# Nanobody mutations against TPD1 protein homolog 1-like

The target is TPD1 protein homolog 1-like, from Pentapetalae.

Target sequence: MNRIGGECSKDDVAIYQGPTEPLPDGVPTYTVQILNVCASDCSISDIHVSCGWFSSARLVNPSVFRRIYYDDCLVNDGNALGPGDGISFQYANSFPYPLSVSAVSC

Starting nanobody, numbered sequentially: QVQLQESGGGLVQAGGSLRLSCVASGRTISDMLIVWFRQAPGKERKFVAAIYLDQTTLAESVKGRFTISRDNAKNTVHLQMNSLKPEDTAVYYCHSWGFDGVHDYWGKGTQVTVSS

Computed backbone of the complex, before any changes:
């Protein structure tokens, strides 16, 4: 009954980003939430996000989200998100980075 | 102490409509990611819909039938469910994560029963 890896796509990972309260020195901050929105029982791992030269004036936990190459950020240290699971982090930068899912494994 | 409370469930005939509400207390809903899940008896919890700011996502099985919206003045998220089918029968839960990435919040659930 349970399906693993065969029927998921990067469209089953949703990224939500919005502004939050700036740092005291006025640097803007943004909350990012990344969610497995698969309606079946798919587990999604090795999630990569197109992120440009992503960097943050505030430390982001690297096991949650980190840039490994130009325009290639790794979600959840490559570990799987089950259906409805997600991660959340906040970063600080003068502009919001455009973030989009670039690759997943099923 | 953040709390989420669902309401609006009930018994409805197939083809009917229900409107679920998720009311937040202890925190402003406008900056929360609110996710609706549903769980039928003996089944795993399944994703239904999510809303964050102006960004919405619907499960493929409910697209065209369900809509999700937020009323910031009432600190409430709504799930409008139209063209209901017996397979939509489940307990519906609203859910959100805390900004610390560790804590999460669940409502107690509201039962939706769709009779044929």
């Amino acid at each position: 009954m349970n399906r693993i890896g065969g029927e998921c796509s990067k469209d089953d990972v949703a990224i939500y980003q919005g502004p939050t309260e700036p740092l005291p020195d006025g640097v803007p901050t943004y909350t990012v939430q990344i969610l497995n929105v698969c309606a079946s029982d798919c587990s999604i791992s090795d999630i990569h996000v197109s992120c440009g030269w992503f960097s943050s004036a505030r430390l982001v936990n690297p096991s949650v989200f980190r840039r490994i190459y130009y325009d290639d950020c790794l979600v959840n240290d490559g570990n799987a998100l089950g259906p409805g699971d997600g991660i959340s982090f906040q970063y600080a930068n003068s502009f919001p980075y455009p973030l989009s899912v670039s690759a997943v494994s099923c | 102490q953040v709390q989420l409370q669902e309401s609006g469930g009930g018994l409805v005939q197939a083809g009917g409509s229900l409107r679920l509400s998720c009311v937040a207390s202890g925190r402003t809903i406008s900056d929360m990611l609110i996710v609706w899940f549903r769980q039928a008896p003996g089944k795993e919890r399944k994703f239904v819909a999510a809303i964050y700011l102006d960004q919405t996502t619907l499960a493929e099985s409910v697209k065209g039938r369900f809509t999700i919206s937020r009323d910031n003045a009432k600190n409430t998220v709504h799930l409008q469910m139209n063209s209901l089918k017996p397979e939509d029968t489940a307990v519906y839960y609203c859910h959100s994560w805390g900004f610390d990435g560790v804590h999460d919040y669940w409502g107690k659930g509201t039962q939706v029963t769709v009779s044929s």

All structures and binding outcomes here are computed predictions, not measurements.

## Leu33 to Phe, Tyr52 to Glu, Gln55 to Thr

With Leu33 to Phe in CDR1, plus Tyr52 to Glu and Gln55 to Thr in CDR2, the modelled interface deteriorates sharply. All three original residues touch target Tyr16, with Tyr52 also covering Gln17 and Gly18. The mutant has no reliable pose, so the blame cannot be divided.

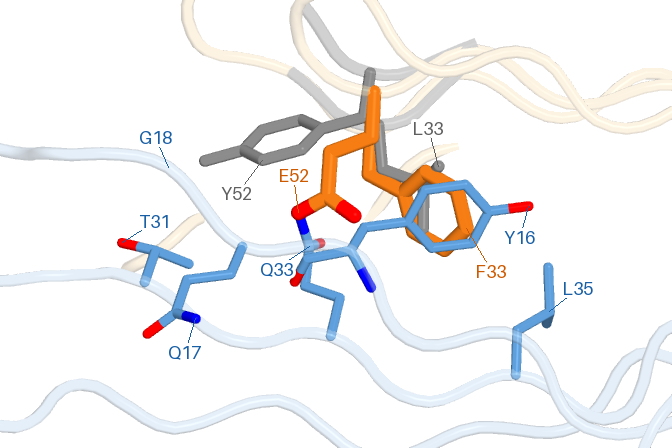
Tyr52 to Glu and Leu33 to Phe on the earlier pose near target Tyr16 and Gln33, with old side chains gray, new ones orange and target residues blue. These views use one predicted model apiece and draw its polar contacts as dashes; the text goes by what most predictions agree on, which may be fewer bonds.

## Gln55 to Arg

Gln55 to Arg alone makes the modelled interface deteriorate. Both side chains lie against target Tyr16, but the hydrogen bond moves from the target's Gln17 backbone to Ile15. A long, charged residue may suit this exposed strand less well than a neutral amide.

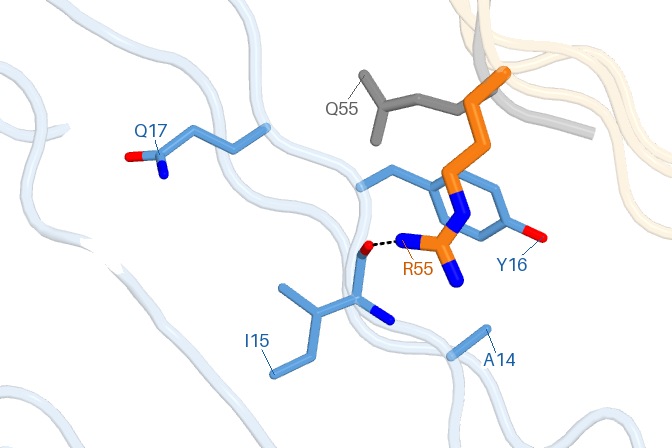
Gln55 to Arg beside target Ile15, Tyr16 and Gln17.

## Leu53 to Met, Phe99 to Gln

Leu53 to Met (CDR2) with Phe99 to Gln (CDR3) leaves the modelled interface about level. Methionine settles against target Gly18 and Pro19, which leucine only grazes, while position 99 stays peripheral. Neither mutation is kept.

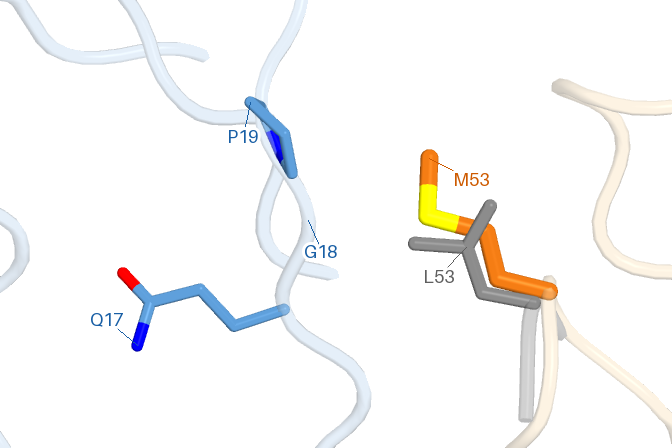
Leu53 to Met near target Gly18 and Pro19.

## Leu33 to Tyr, Thr57 to Trp

The modelled interface holds steady under Leu33 to Tyr and, in CDR2, Thr57 to Trp. The pose shifts, and Tyr33 leaves target Tyr16 and Gln33 for Leu35 and a hydrogen bond to the Gly84 backbone. Trp57 rests on target Tyr16 and Val37 but loses threonine's bond to Tyr16. Gains and losses seem to cancel, and the starting design stays.

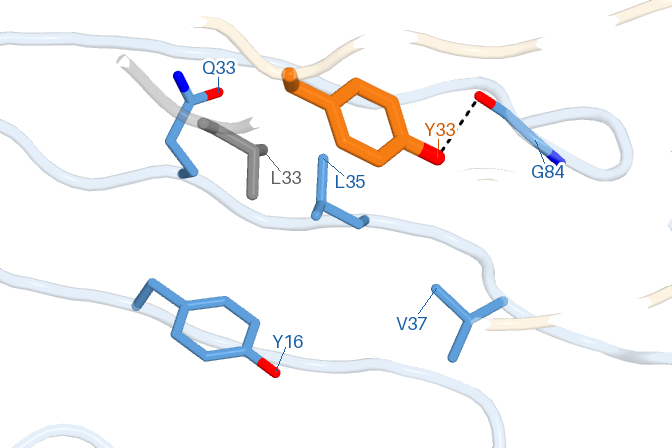
Leu33 to Tyr among target Tyr16, Gln33, Leu35 and Gly84.

## Leu53 to Ile, Gln55 to Leu

Pairing Leu53 to Ile with Gln55 to Leu, the modelled interface deteriorates. Ile53 remains marginal. Leu55 still meets target Tyr16, but its hydrocarbon side chain cannot bond to the Gln17 backbone, a plausible cost.

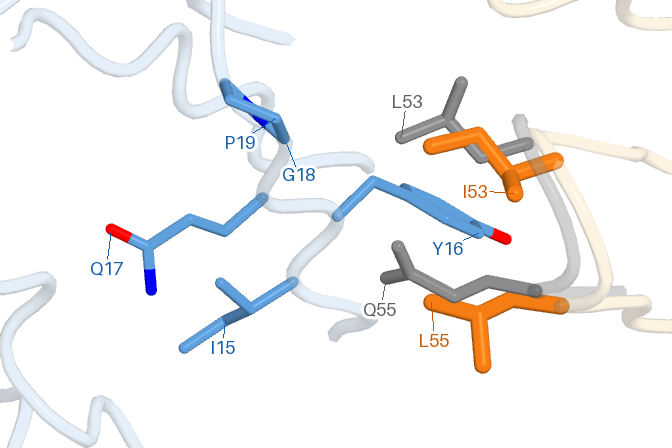
Gln55 to Leu and Leu53 to Ile along target Ile15 to Pro19.

## Leu33 to Met, Trp97 to Ile, Phe99 to Asn

This mutant combines Leu33 to Met with Trp97 to Ile and Phe99 to Asn in CDR3, and the modelled interface deteriorates. Met33 retains leucine's contacts, and Asn99 only skims the target. Ile97 gains a backbone bond to target Gln33 but gives up tryptophan's coverage of Leu35, Asp85 and Gly86, perhaps the main loss.

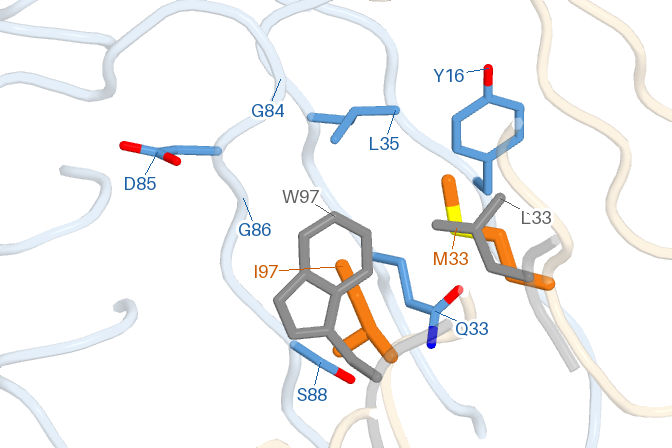
Trp97 to Ile and Leu33 to Met near target Gln33, Leu35 and Asp85.

## Leu33 to Phe

Leu33 to Phe by itself makes the modelled interface deteriorate severely. Leucine fits against target Tyr16 and Gln33, whereas phenylalanine yields no dependable pose. Size alone is an incomplete explanation, since tyrosine is tolerated alongside Trp57, possibly helped by its hydrogen bond and the shifted pose.

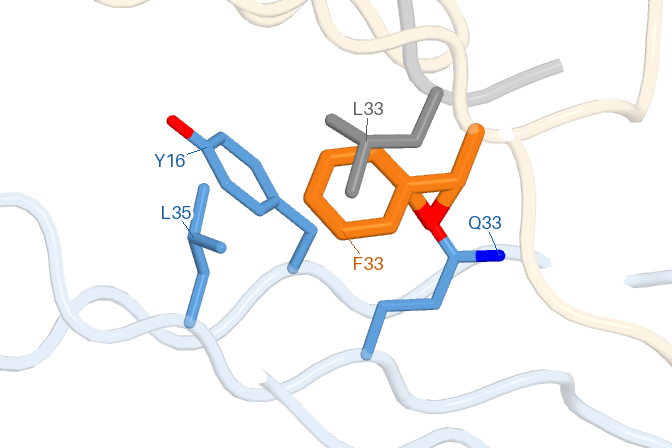
Leu33 to Phe beside target Tyr16, Gln33 and Leu35.

## Leu53 to Tyr, Gly98 to Asn

With Leu53 to Tyr and, in CDR3, Gly98 to Asn, the modelled interface improves, making this the best design so far. Tyr53 lies over target Gly18 and Pro19 and hydrogen-bonds to the Pro19 backbone; aromatic rings often suit glycine and proline surfaces. Asn98 merely brushes target Ser88, though its share is not isolated.

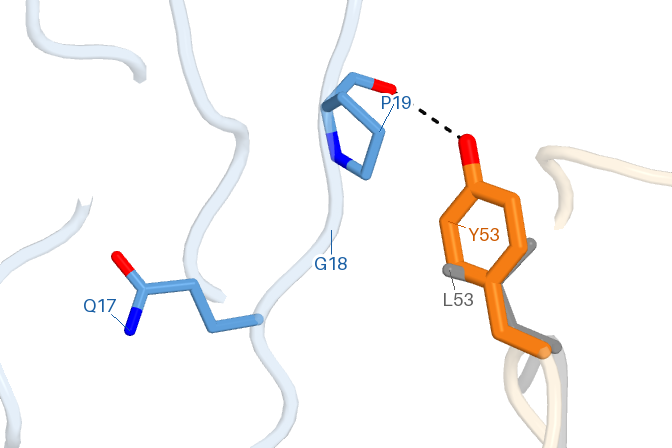
Leu53 to Tyr near target Gln17, Gly18 and Pro19.

## Trp97 to Phe, Val102 to Met

Trp97 to Phe and Val102 to Met, both in CDR3, leave the modelled interface essentially unchanged. The smaller ring still reaches target Leu35, trading Asp85 for Gly86, and neither residue at 102 holds a contact. The pair is set aside.

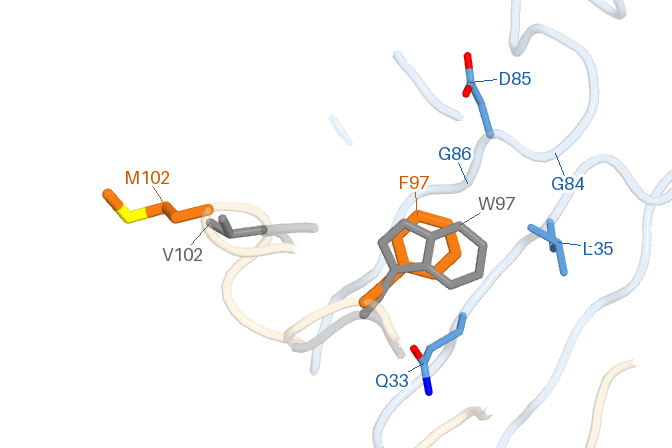
Trp97 to Phe and Val102 to Met, with target Leu35, Asp85 and Gly86.

## Leu33 to Phe, Tyr53 to Gln, Gln55 to Arg

Under Leu33 to Phe, Tyr53 to Gln and Gln55 to Arg, the modelled interface deteriorates greatly, leaving no trustworthy pose. The ring over target Pro19 is gone, but Phe33 and Arg55 are each harmful alone, so this says little about Gln53.

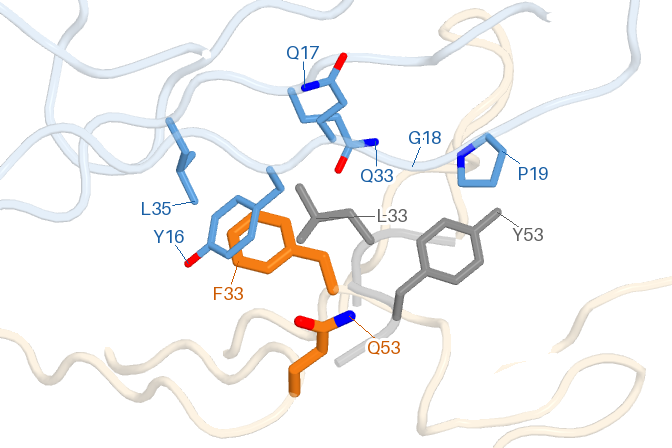
Leu33 to Phe and Tyr53 to Gln near target Tyr16, Pro19 and Gln33.

## Trp97 to Phe, Gly101 to Thr, Val102 to Met

Combining Trp97 to Phe, Gly101 to Thr and Val102 to Met improves the modelled interface, and all three are carried forward. The pose shifts. Phe97 now meets target Thr31, Gln33 and Ser88, while Met102 lies across Thr31 and Ser88 to Gln90. The binder's Phe99 reaches target Tyr16 and Gln17, Gln55 bonds to the Ile15 backbone, and Tyr53 loses its contacts.

Only Thr101 separates this mutant from the earlier neutral pair, yet it has no lasting target contact. Replacing a flexible glycine probably reshapes CDR3 so that its neighbors can engage.

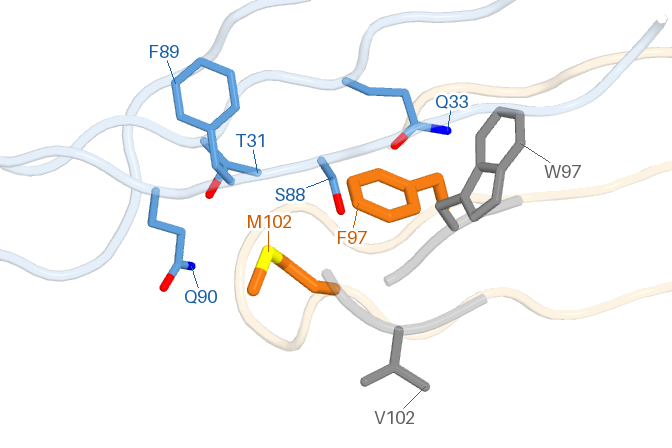
Trp97 to Phe and Val102 to Met near target Thr31, Ser88 and Gln90, with the old binder laid onto the new pose.

## Ile34 to Met

Ile34 to Met in CDR1 improves the modelled interface and joins the best design so far. Neither side chain steadily touches the target. Elsewhere, framework Lys46 gains contact with target Ser40, and the binder's Asp100 backbone bonds to target Gln90. The effect looks indirect, perhaps through the nanobody's internal packing.

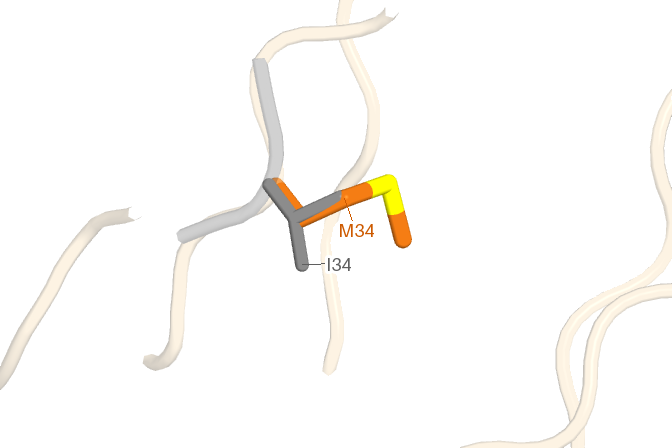
Ile34 to Met, with no target residue close enough to draw.

## Thr57 to Arg, Ala59 to Thr

Thr57 to Arg and Ala59 to Thr, both in CDR2, barely alter the modelled interface and are not kept. Arg57 stays on target Val37 but bonds to the Asp11 backbone instead of Tyr16. Thr59 sits on target Ala39 as alanine does, while the binder's Gln55 loses its hold.

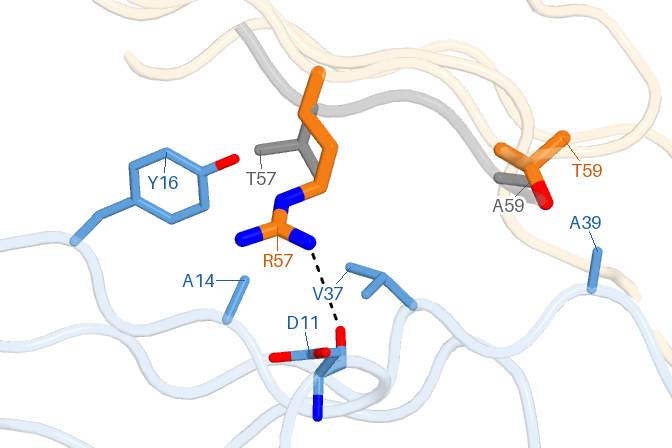
Thr57 to Arg and Ala59 to Thr near target Asp11, Tyr16, Val37 and Ala39.

## Ala50 to Leu, Phe99 to Thr

The mutant with Ala50 to Leu (CDR2) and Phe99 to Thr sees its modelled interface deteriorate drastically, with no credible pose. Phe99 by now spans target Tyr16 to Gly18 and Thr31, more than threonine could likely cover. Leu50 might also crowd target Tyr16, which alanine just grazes.

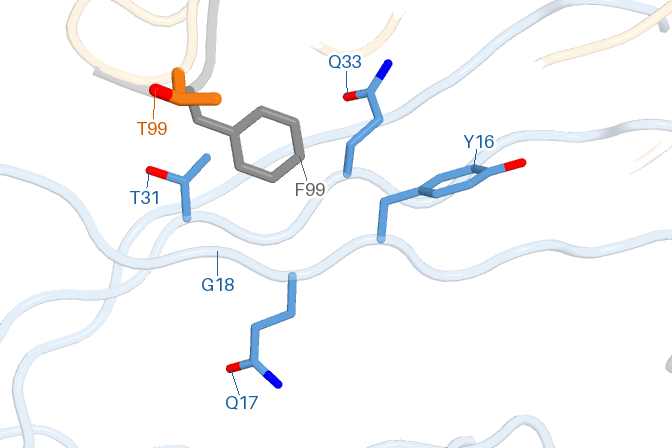
Phe99 to Thr on the earlier pose, near target Tyr16, Gln17, Gly18 and Thr31.

## Phe99 to Trp

With only Phe99 to Trp, the modelled interface deteriorates steeply. Tryptophan touches target Thr20 and Thr31 but leaves Tyr16 to Gly18, and the backbone bonds to Thr31 and Gln90 disappear. The binder's Tyr53 regains target Pro19 without compensating. The larger ring apparently fits this site poorly.

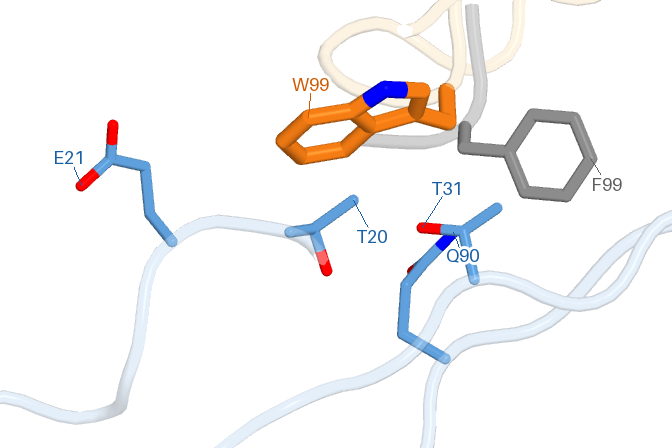
Phe99 to Trp near target Thr20, Thr31 and Gln90, with the old binder laid onto the new pose.

## Phe99 to Thr, Asp100 to Gly

Phe99 to Thr plus Asp100 to Gly makes the modelled interface deteriorate heavily. In a shifted pose, Thr99 hardly reaches the target. Gly100 makes a backbone bond to target Ser88, replacing aspartate's bonds to Thr20 and Gln90. Position 99, tolerant early on, seems essential once CDR3 has rearranged.

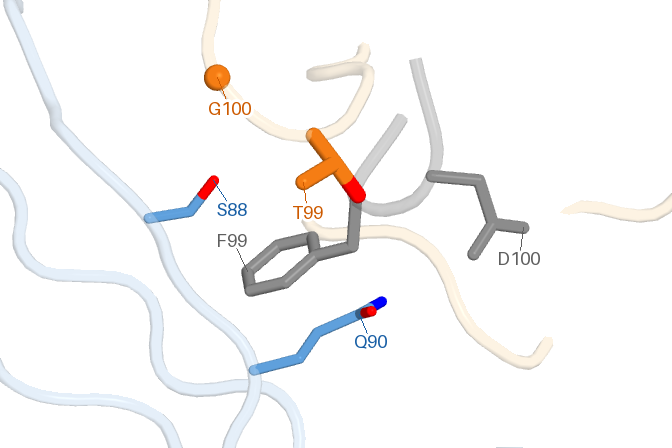
Phe99 to Thr and Asp100 to Gly near target Ser88 and Gln90, with the old binder laid onto the new pose.

## Leu33 to Phe, Val35 to Leu, Asp100 to Glu

Given Leu33 to Phe, Val35 to Leu (CDR1) and Asp100 to Glu, the modelled interface deteriorates dramatically, and no reliable pose emerges. The other two mutations lengthen side chains near target Leu35 and Thr20, respectively, but Phe33 could account for the result alone.

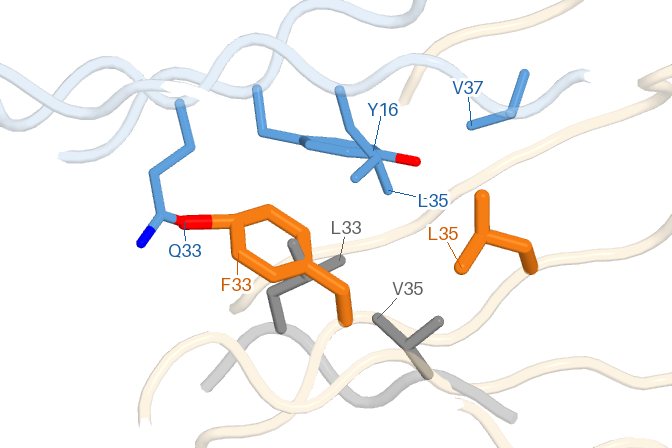
Leu33 to Phe and Val35 to Leu near target Tyr16, Gln33 and Leu35.

## What this target wants from a binder

The best design overall carries Ile34 to Met, Leu53 to Tyr, Trp97 to Phe, Gly98 to Asn, Gly101 to Thr and Val102 to Met. Its modelled interface is confidently predicted and greatly improved over the start.

Final sequence: QVQLQESGGGLVQAGGSLRLSCVASGRTISDMLMVWFRQAPGKERKFVAAIYYDQTTLAESVKGRFTISRDNAKNTVHLQMNSLKPEDTAVYYCHSFNFDTMHDYWGKGTQVTVSS

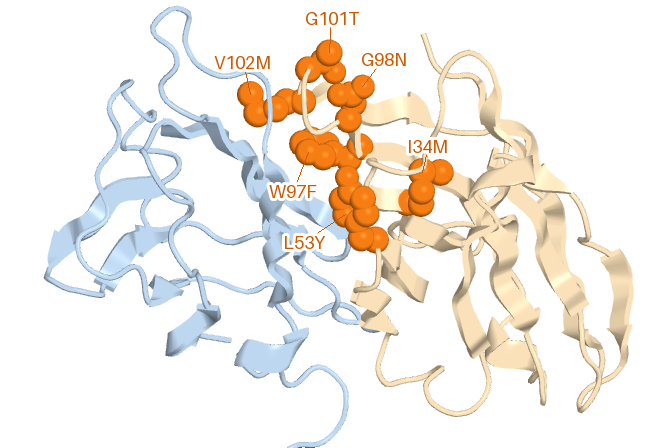
The final complex, with the target pale blue, the binder pale orange and side chains that differ from the start as orange spheres.

The predictions favor surrounding target Tyr16 with aliphatic Leu33, aromatic Tyr52 and Phe99, and neutral hydrogen-bonding Gln55 and Thr57. Over the target's Thr31 and Ser88 to Gln90, they favor hydrophobic Phe97 and Met102, with Asp100 bonding to Thr20 and Gln90. Thr101 and Met34 appear to help indirectly. From the framework, Phe37 and Phe47 cover target Gly84, Leu35 and Val37, and Lys46 forms a salt bridge with target Asp41.

The predictions disfavor phenylalanine at binder position 33, arginine at 55 and probably leucine there too. Once CDR3 lies across the target's strands, they favor keeping Phe99 and avoiding either the bulkier tryptophan or, judging from combined mutants, the smaller threonine.